Biochemist: The target is neuroparsin from Polyphaga, or possibly one domain of it: MRATPILPLLFALVVTTFSYMSDARSLCTPCFTEEECDKEPEHFCMWGVARDSCNKKVCAKGPGERCGGPLGVLGQCGAGMMCYSDEICHGCSSKTFECYP

The starting antibody Fv is: VH: EVQLLESGGGVVQPGGSLRLSCAASGFTFSSTHMNWVRQAPGRGLEWVSAINYNSSIIYYADSVKGRFTISRDNSKNTLYLQMNSLRAEDTAVYYCAKFLTFRAGGENHIVIDYWGQGTLVTVSS VL: DIVMTQSPLSLPVTPGEPASISCRSSQSLLLSDDINLLDWYLQKPGQSPQLLIYLASNRASGVPDRFSGSGSGTDFTLKISRVEAEDVGVYYCMQIRYAPFTFGQGTRLEIK

Predicted structure:
Amino acid sequence: MRATPILPLLFALVVTTFSYMSDARSLCTPCFTEEECDKEPEHFCMWGVARDSCNKKVCAKGPGERCGGPLGVLGQCGAGMMCYSDEICHGCSSKTFECYP
Amino acid sequence: EVQLLESGGGVVQPGGSLRLSCAASGFTFSSTHMNWVRQAPGRGLEWVSAINYNSSIIYYADSVKGRFTISRDNSKNTLYLQMNSLRAEDTAVYYCAKFLTFRAGGENHIVIDYWGQGTLVTVSS
Amino acid sequence: DIVMTQSPLSLPVTPGEPASISCRSSQSLLLSDDINLLDWYLQKPGQSPQLLIYLASNRASGVPDRFSGSGSGTDFTLKISRVEAEDVGVYYCMQIRYAPFTFGQGTRLEIK
């Protein structure tokens, strides 16, 4: 999916046209009301719910899934687990009791 | 139109304190990760600090850890840098810089895509 | 901390000729298969830095196609196929793979 990044004043500043994804200004749409921000994800979240960088609810990461990264952009682990320095969710999900050592 | 306007720079003695502000407009500040980057006169760029959109994740360069505090007020679209125990080597132009968040390879990523004009901090006895 | 080392630090170039700038990191910047968290910036005289290349090889909006980035892991290269007078300035690589984020020392490109 094309995200529309807001790109900088460079040389003749304009939004980027060609990248793996160009368009991060539109990566997530901000929500402005409690109802909008608290809307549940359309898909069932096996590992629980977390929030993205726009404060919207998204599915949390499960055991052995990638998490963390610079400023946490790769995602947040579900309850019962922790994102270790290897950028993987470790521990046991409090929702499913599945584990990753 | 994106704008980042730094203020609060000036001359201060060693051991003193200063608070920098960065007024942001033209983008959704409350969903945007932010940085401070500095450049000593005639020198290269040095990253100072970063803060995510809701202040839950904060990083500092080792050279400023324990002395500087980054913060933000999303209701005022303003980024701050509180600088305490200032030293001569903190003399620099301080830039406010925003991250662009984008997707690549199925993951979210960030890049600094816009820099303010900077504010000069001089630490001199 | 990840150390970023650029070479050369000074790069005089004749207009119309190619230029190449190396950036090496003390640790791998690879996040996944083809994704390296290495960006390039240009600071023209008297200006704030501006983004040139992100994720090692992607040109930012408005950047001419004579600029290209390549490399993976620890070794990265910025190339300018034909240098123009407007390309004068200091070029920096920056890693954002691991905090604290770090820049290279800069490469000053000048016209001979």
């Amino acid at each position: 999916m094309r995200a529309t990044p807001i790109l900088p004043l460079l040389f003749a500043l304009v939004v980027t046209t060609f990248s793996y994804m160009s368009d991060a200004r539109s990566l997530c749409t901000p929500c402005f009301t409690e109802e909008e921000c608290d809307k549940e994800p359309e898909h069932f979240c096996m590992w629980g719910v977390a929030r993205d960088s726009c404060n919207k609810k998204v599915c949390a990461k499960g055991p052995g899934e990638r998490c963390g990264g610079p400023l946490g952009v790769l995602g947040q682990c579900g309850a019962g687990m922790m994102c270790y320095s290897d950028e993987i969710c470790h521990g046991c999900s409090s929702k499913t009791f599945e584990c990753y050592p | 139109e994106v704008q980042l306007l730094e203020s609060g720079g000036g001359v201060v003695q060693p051991g003193g304190s200063l608070r920098l502000s960065c007024a942001a407009s033209g983008f959704t500040f409350s969903s945007t990760h932010m940085n401070w980057v500095r450049q000593a006169p005639g020198r290269g760029l040095e990253w100072v600090s970063a803060i995510n959109y809701n202040s839950s994740i904060i990083y500092y360069a080792d050279s400023v850890k324990g002395r500087f505090t980054i913060s933000r007020d999303n209701s005022k679209n303003t980024l701050y840098l509180q600088m305490n125990s200032l030293r001569a080597e903190d003399t620099a132009v301080y830039y406010c810089a925003k991250f662009l968040t984008f997707r690549a390879g199925g993951e979210n990523h960030i890049v600094i895509d816009y820099w303010g004009q900077g504010t000069l901090v001089t630490v001199s006895s | 901390d990840i150390v970023m080392t650029q070479s050369p630090l000074s790069l005089p170039v004749t207009p119309g000729e190619p230029a190449s700038i190396s950036c090496r990191s003390s640790q791998s910047l690879l996040l996944s298969d083809d994704i390296n968290l290495l960006d390039w910036y240009l600071q023209k005289p008297g200006q704030s830095p501006q983004l040139l290349i992100y994720l090692a090889s992607n040109r930012a909006s408005g950047v001419p196609d004579r600029f290209s980035g390549s490399g993976s892991g620890t070794d990265f290269t910025l190339k300018i196929s034909r240098v123009e007078a407007e390309d004068v300035g200091v070029y920096y690589c920056m890693q954002i793979r691991y905090a604290p984020f770090t820049f290279g020392q800069g490469t000053r490109l000048e016209i001979k």

Structural biologist: Every structure and every change in binding here comes from computation, not measurement.

Biochemist: Numbering sequentially along the heavy (H:) and light (L:) chains, with target residues unprefixed, what do H:T28A, H:F99Y and H:N108Y do?

Structural biologist: They come out ahead in the prediction, making this variant the working design. In CDR-H1, H:Ala28 keeps threonine's contact with Pro30 and adds Phe32. In CDR-H3, H:Tyr99 still lies against Leu71, while H:Tyr108 reaches Cys28 as well as Val73. The pose shifts, and H:Leu100 meets Leu27. Broader nonpolar packing probably helps, though no single swap can be credited.

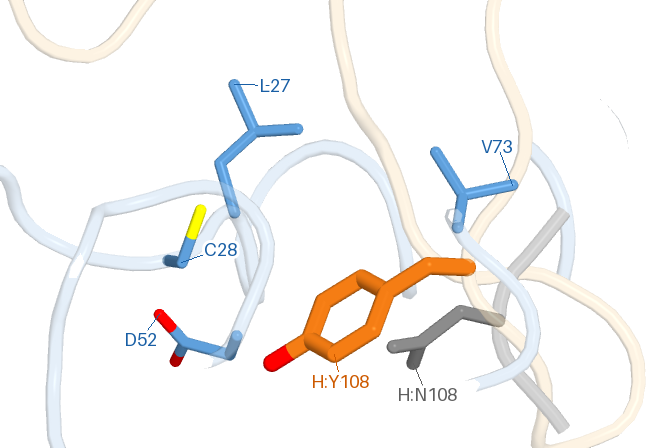
H:N108Y near target Leu27, Cys28, Asp52 and Val73, with the old side chain gray, the new one orange and target residues blue. Throughout, dashed lines are the polar contacts of just the one model drawn; some don't hold up in repeat predictions, and the text doesn't count them.

Biochemist: What about H:Y99V, H:R103N and H:Y108F, all in CDR-H3?

Structural biologist: They are predicted to be tolerated, with no real gain, so the working design stands. H:Asn103 forms a backbone hydrogen bond with Ser26, H:Phe108 trades Val73 for Asp52, and the loop picks up Arg25. But the small H:Val99 only grazes Leu71, which also loses H:Ala50 and H:Asn52. Gains and losses may cancel.

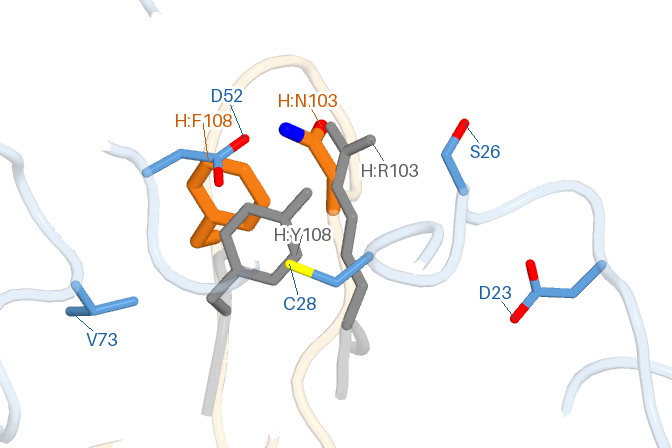
H:Y108F and H:R103N near target Ser26, Cys28, Asp52 and Val73.

Biochemist: And H:G105S with L:L37Y and L:I96V?

Structural biologist: That variant falls far behind in the prediction. H:Gly105 has no steady contact, but L:Leu37 in CDR-L1 rests on Pro70, and L:Ile96 in CDR-L3 brushes it. Tyrosine may be too bulky there, though the variant has no reliable pose to check.

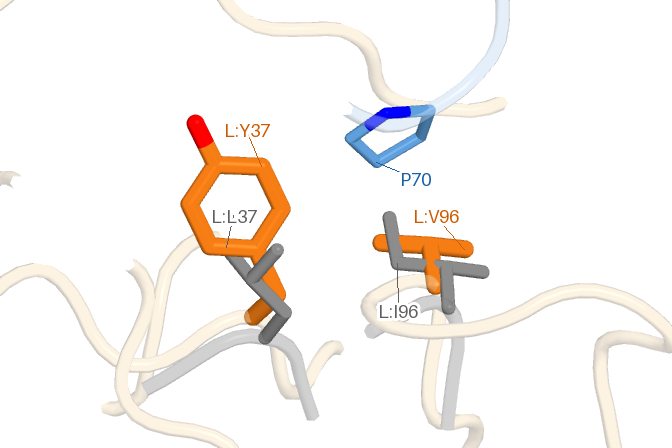
L:L37Y and L:I96V beside target Pro70.

Biochemist: How do H:S31G, L:R97P and L:F101Y fare?

Structural biologist: They are predicted to be severely damaging. In the working design, H:Ser31 touches Cys54, while in CDR-L3 L:Arg97 makes a salt bridge with Glu87 and L:Phe101 covers Pro70. Proline cannot keep that bridge and constrains the backbone, but with no trustworthy pose, all three swaps remain suspects.

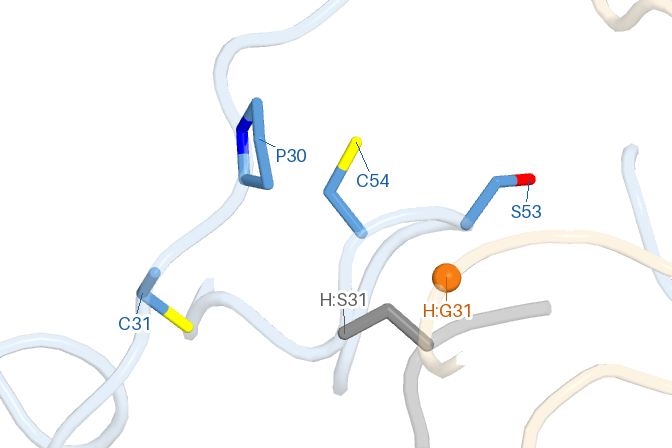
H:S31G near target Pro30, Cys31, Ser53 and Cys54.

Biochemist: What happens with H:Y53F in CDR-H2, plus H:G105S?

Structural biologist: Predicted binding is about unchanged, and neither is kept. Without the hydroxyl, H:Phe53 loses the hydrogen bond to the Asp52 backbone, but its ring stays against Ser53 and Asn55. H:Ser105 finds no steady partner, which suggests the light-chain swaps explain the earlier drop involving H:G105S.

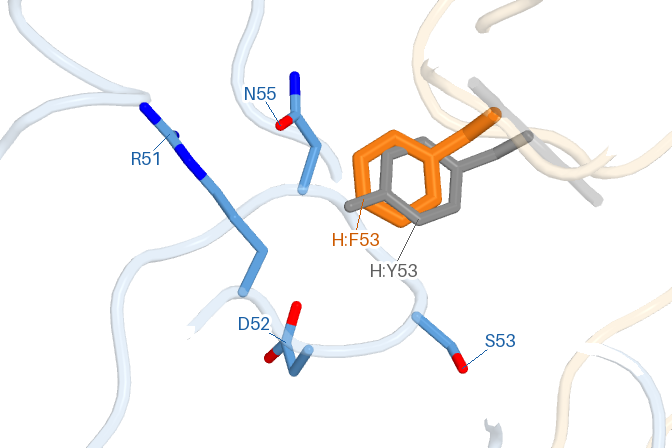
H:Y53F near target Arg51, Asp52, Ser53 and Asn55.

Biochemist: And H:Y53F alone?

Structural biologist: It too comes out level in the prediction and is set aside. Again the ring packing survives and the hydrogen bond goes. That bond seems worth little, perhaps because water can satisfy the same groups.

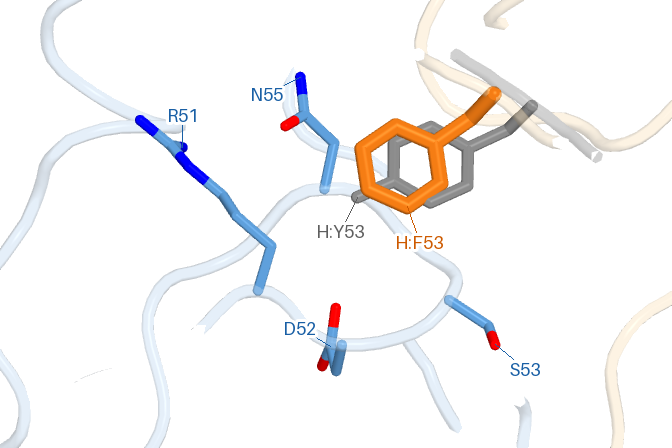
H:Y53F on its own, with target Arg51, Asp52, Ser53 and Asn55.

Biochemist: What does the pair H:A50E and H:Y108R do?

Structural biologist: It is far inferior by the score. H:Ala50 in CDR-H2 lies against Leu71, and H:Tyr108 against Cys28 and Val73. Both swaps put charge on nonpolar surfaces, where shedding water is costly. That is an inference, since the variant cannot be placed reliably.

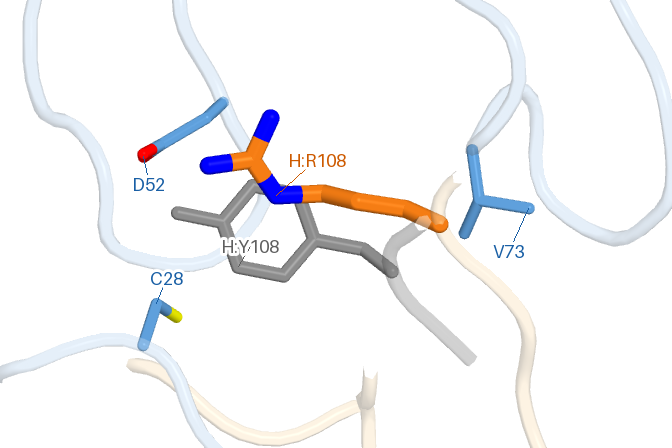
H:Y108R near target Cys28, Asp52 and Val73.

Biochemist: How about H:Y53H, H:H109W and H:I110Y?

Structural biologist: They are predicted to impair binding. H:Ile110 in CDR-H3 fits against both Pro70 and Leu71, and H:His109 skims Val73. Larger rings might crowd that stretch, while histidine offers Ser53 and Asn55 a smaller, more polar face. No dependable pose distinguishes these possibilities.

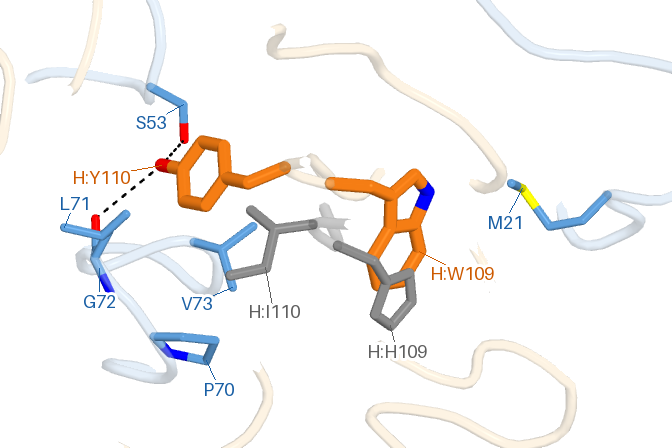
H:I110Y and H:H109W near target Pro70, Leu71, Gly72 and Val73.

Biochemist: What is the result of L:R97G with L:F101L?

Structural biologist: The prediction puts it far behind, with its placement uncertain. Glycine cannot bridge to Glu87, and leucine removes the aromatic face from Pro70. Arginine sits near the like-charged Arg66, but any relief from removing it apparently does not offset these losses.

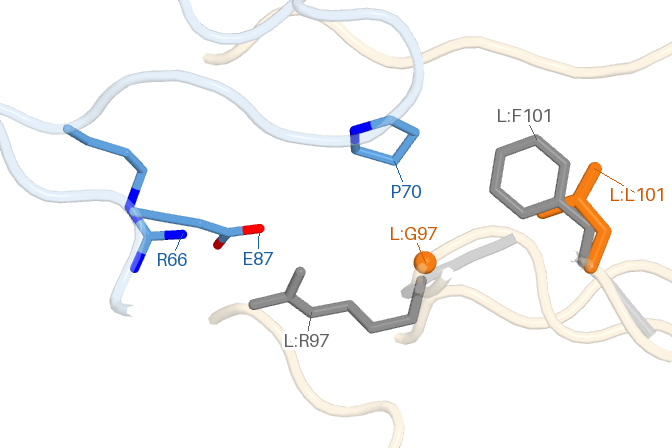
L:R97G and L:F101L, laid onto the earlier design's pose, near target Arg66, Pro70 and Glu87.

Biochemist: And H:S31M, H:E107R and H:Y108F?

Structural biologist: Together they are predicted to impair binding greatly, and no clear pose emerges. H:Y108F appeared in a tolerated variant, so I suspect the others more. Methionine needs more room than serine beside Cys54, and arginine reverses the charge of H:Glu107, which rests on Leu74 near the positive Arg66.

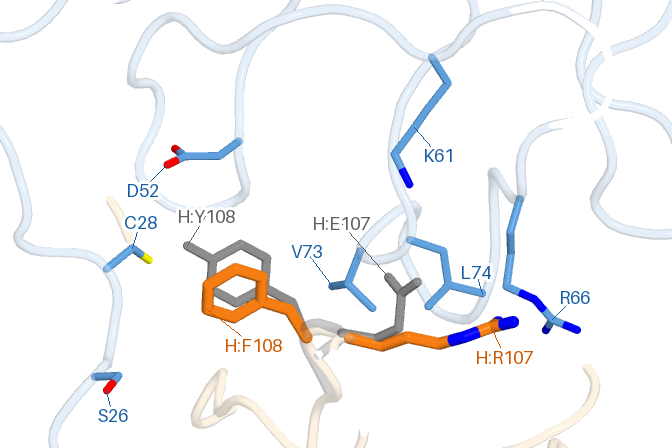
H:Y108F and H:E107R, laid onto the earlier design's pose, near target Cys28, Lys61, Arg66, Val73 and Leu74.

Biochemist: What about H:H109Y with L:R97K?

Structural biologist: That variant is inferior by the score. Lysine keeps the charge but may not reproduce arginine's reach and geometry at Glu87. Alternatively, a larger ring at H:109 may fit poorly near Val73. The pose is too uncertain to decide.

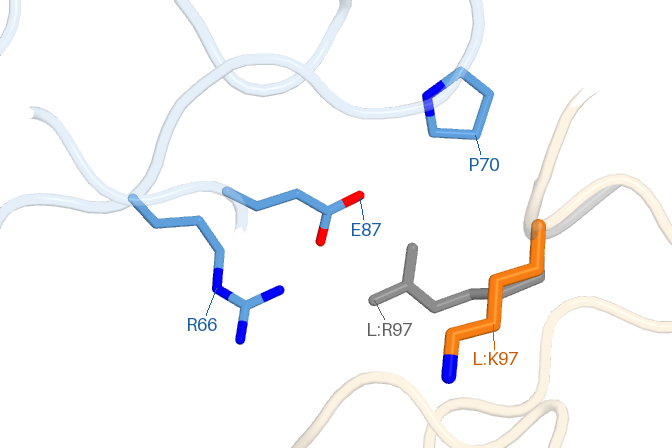
L:R97K, laid onto the earlier design's pose, near target Arg66, Pro70 and Glu87.

Biochemist: What does L:L37S do by itself?

Structural biologist: It is predicted to be damaging, and here the responsible swap is clear even though the pose is not. Small, polar serine probably cannot cover Pro70 as leucine does. Taken with the tyrosine variant, this suggests a preference for a medium-sized hydrophobic side chain.

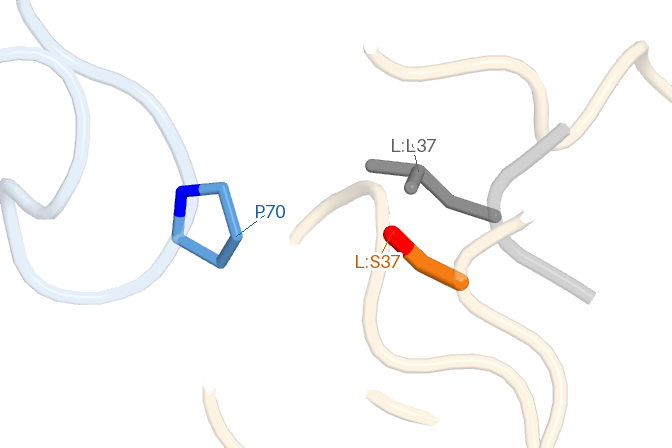
L:L37S beside target Pro70.

Biochemist: How do H:N52I, H:E107D and the framework swap L:Y54T compare?

Structural biologist: They come out behind in the prediction. H:Ile52 still touches Leu71 and H:Asp107 still touches Leu74, while L:54 has no steady contact either way. However, H:Ala50 and H:Ile57 both lose Leu71. The branched isoleucine may disturb its neighbours' fit, though no swap is isolated.

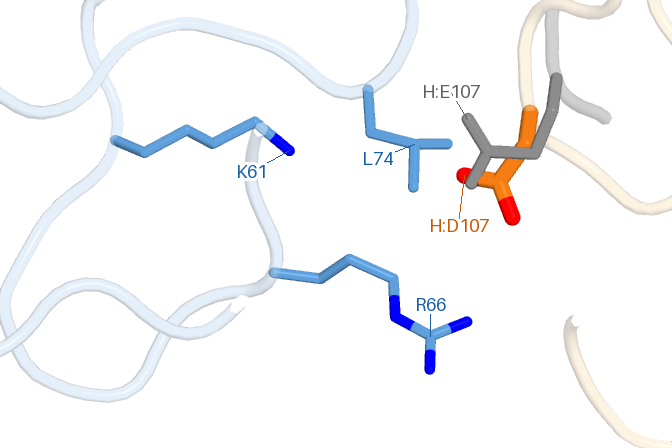
H:E107D near target Lys61, Arg66 and Leu74.

Biochemist: And H:A104V, in CDR-H3?

Structural biologist: It makes little difference in the prediction, so the working design stays. Alanine brushes Asp23 and valine brushes Arg25, exchanging one marginal contact for another.

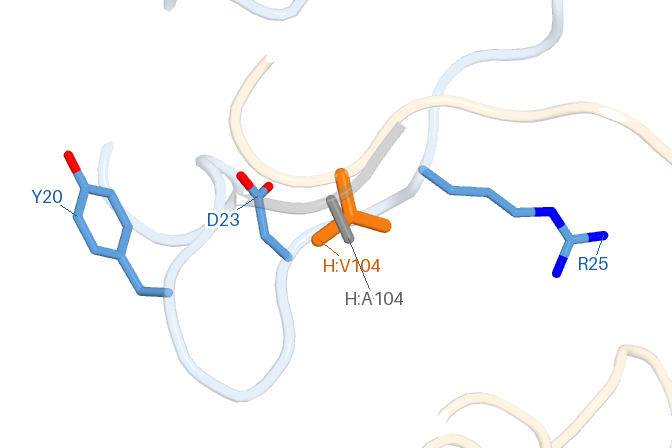
H:A104V near target Tyr20, Asp23 and Arg25.

Biochemist: What if H:Y53F and H:A104V are combined?

Structural biologist: The pair is predicted to be advantageous and joins the working design. H:Phe53 gives up the Asp52 hydrogen bond and lies against Arg51 and Asn55, while H:Val104 now packs properly against Arg25. H:Ser31 gains a hydrogen bond to the Cys31 backbone and H:Thr101 meets Cys54, although H:Asn52 leaves Leu71 and H:Glu107 loosens from Leu74. Neither swap helps alone, so together they may allow a better seating.

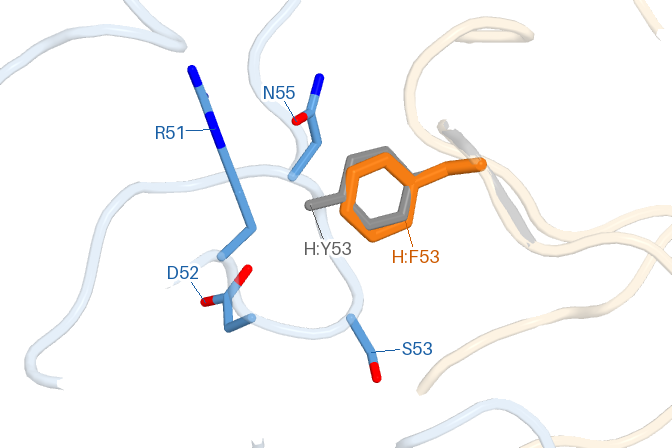
H:Y53F near target Arg51, Asp52, Ser53 and Asn55, with the old binder laid onto the new pose.

Biochemist: What about L:L55V, in CDR-L2?

Structural biologist: It is superior by the score and is carried forward. Neither leucine nor valine steadily touches the target. Over on the heavy chain, H:Ser31 gains packing against Cys31 and Asn55, but the contacts do not explain how this swap would cause that.

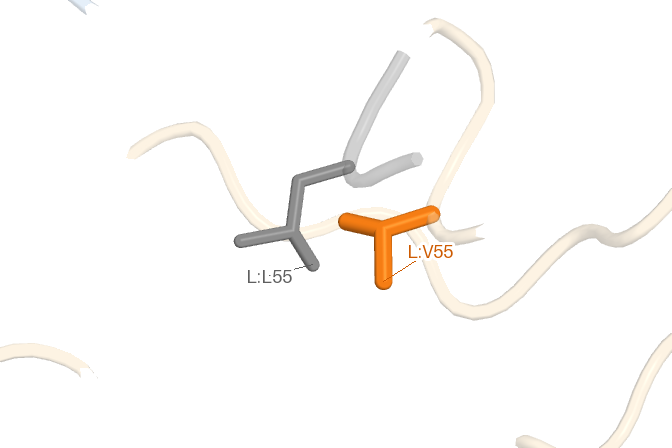
L:L55V, with no target residue close enough to be drawn.

Biochemist: How do H:A28E and H:E107R fare?

Structural biologist: They are predicted to be very damaging, leaving no reliable pose. Glutamate brings charge to where H:Ala28 meets the nonpolar Pro30 and Phe32. H:Glu107 lightly touches Arg66 and Leu74, so arginine there could be repelled. Both variants containing H:E107R fall far behind, but neither tests it alone.

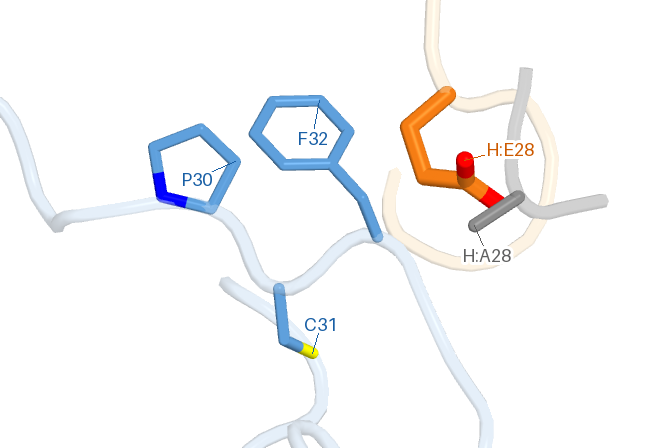
H:A28E near target Pro30, Cys31 and Phe32.

Biochemist: And H:R103I, H:V104H and L:S61L?

Structural biologist: They are predicted to improve binding, and all three enter the working design. H:Ile103 keeps the backbone hydrogen bond that arginine makes to Ser26 by this stage, and adds packing on Cys28. H:His104 gives up Arg25, and L:61 in CDR-L2 has no steady contact before or after. Isoleucine's nonpolar contact is the likeliest explanation, but it is not isolated.

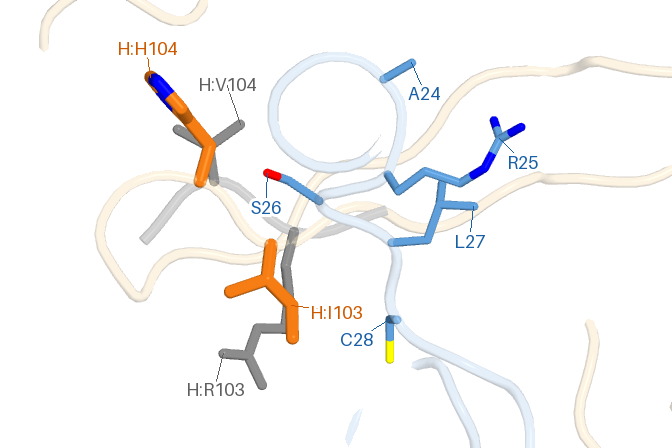
H:R103I and H:V104H near target Arg25, Ser26, Leu27 and Cys28.

Biochemist: Which design is best overall?

Structural biologist: That one, which comes out far ahead of the start in the prediction and has a confidently modelled interface. It carries H:T28A, H:Y53F, H:F99Y, H:R103I, H:A104H, H:N108Y, L:L55V and L:S61L.

Its sequence is: VH: EVQLLESGGGVVQPGGSLRLSCAASGFAFSSTHMNWVRQAPGRGLEWVSAINFNSSIIYYADSVKGRFTISRDNSKNTLYLQMNSLRAEDTAVYYCAKYLTFIHGGEYHIVIDYWGQGTLVTVSS VL: DIVMTQSPLSLPVTPGEPASISCRSSQSLLLSDDINLLDWYLQKPGQSPQLLIYVASNRALGVPDRFSGSGSGTDFTLKISRVEAEDVGVYYCMQIRYAPFTFGQGTRLEIK

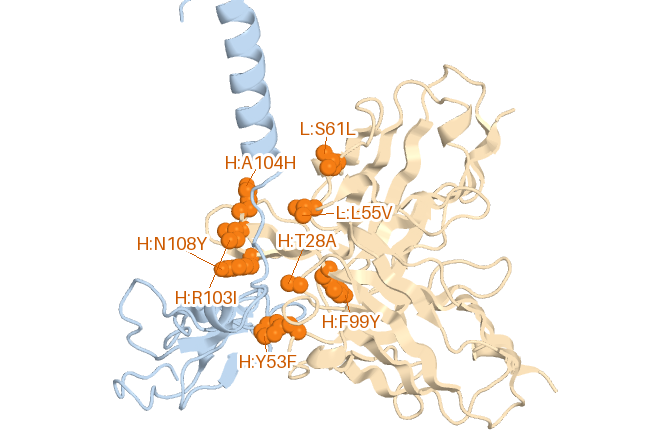
The whole final complex, with the target pale blue, the binder pale orange and side chains that differ from the start as orange spheres.

Biochemist: So what does this target want from a binder?

Structural biologist: The predictions favor close, largely nonpolar packing around Pro70 and Leu71. L:Leu37, L:Phe101 and H:Ile110 cover the proline. H:His33, H:Ala50, H:Ile57, H:Tyr59, H:Tyr99 and H:Ile110 surround the leucine, with H:Tyr59 also hydrogen bonding to its backbone.

Along Ser26 to Cys28, they favor backbone hydrogen bonds from H:Thr101 and H:Ile103, supported by hydrophobic side chains at H:100, H:102 and H:103. An aromatic ring suits H:108, where tyrosine spans Cys28 and Val73 and hydrogen bonds to Asp52, and another suits H:53, against Arg51 and Asn55. Small residues fit CDR-H1: alanine at H:28 for Pro30 and Phe32, and serine at H:31 for hydrogen bonds to Cys31 and Asn55. L:Arg97 is best kept for its salt bridge to Glu87.

The predictions argue against shrinking L:Leu37 to serine. Less certainly, since these swaps come in groups, they disfavor charge at H:28, H:50 or H:108, arginine at H:107 near Arg66, and bulkier rings crowding Pro70 to Val73.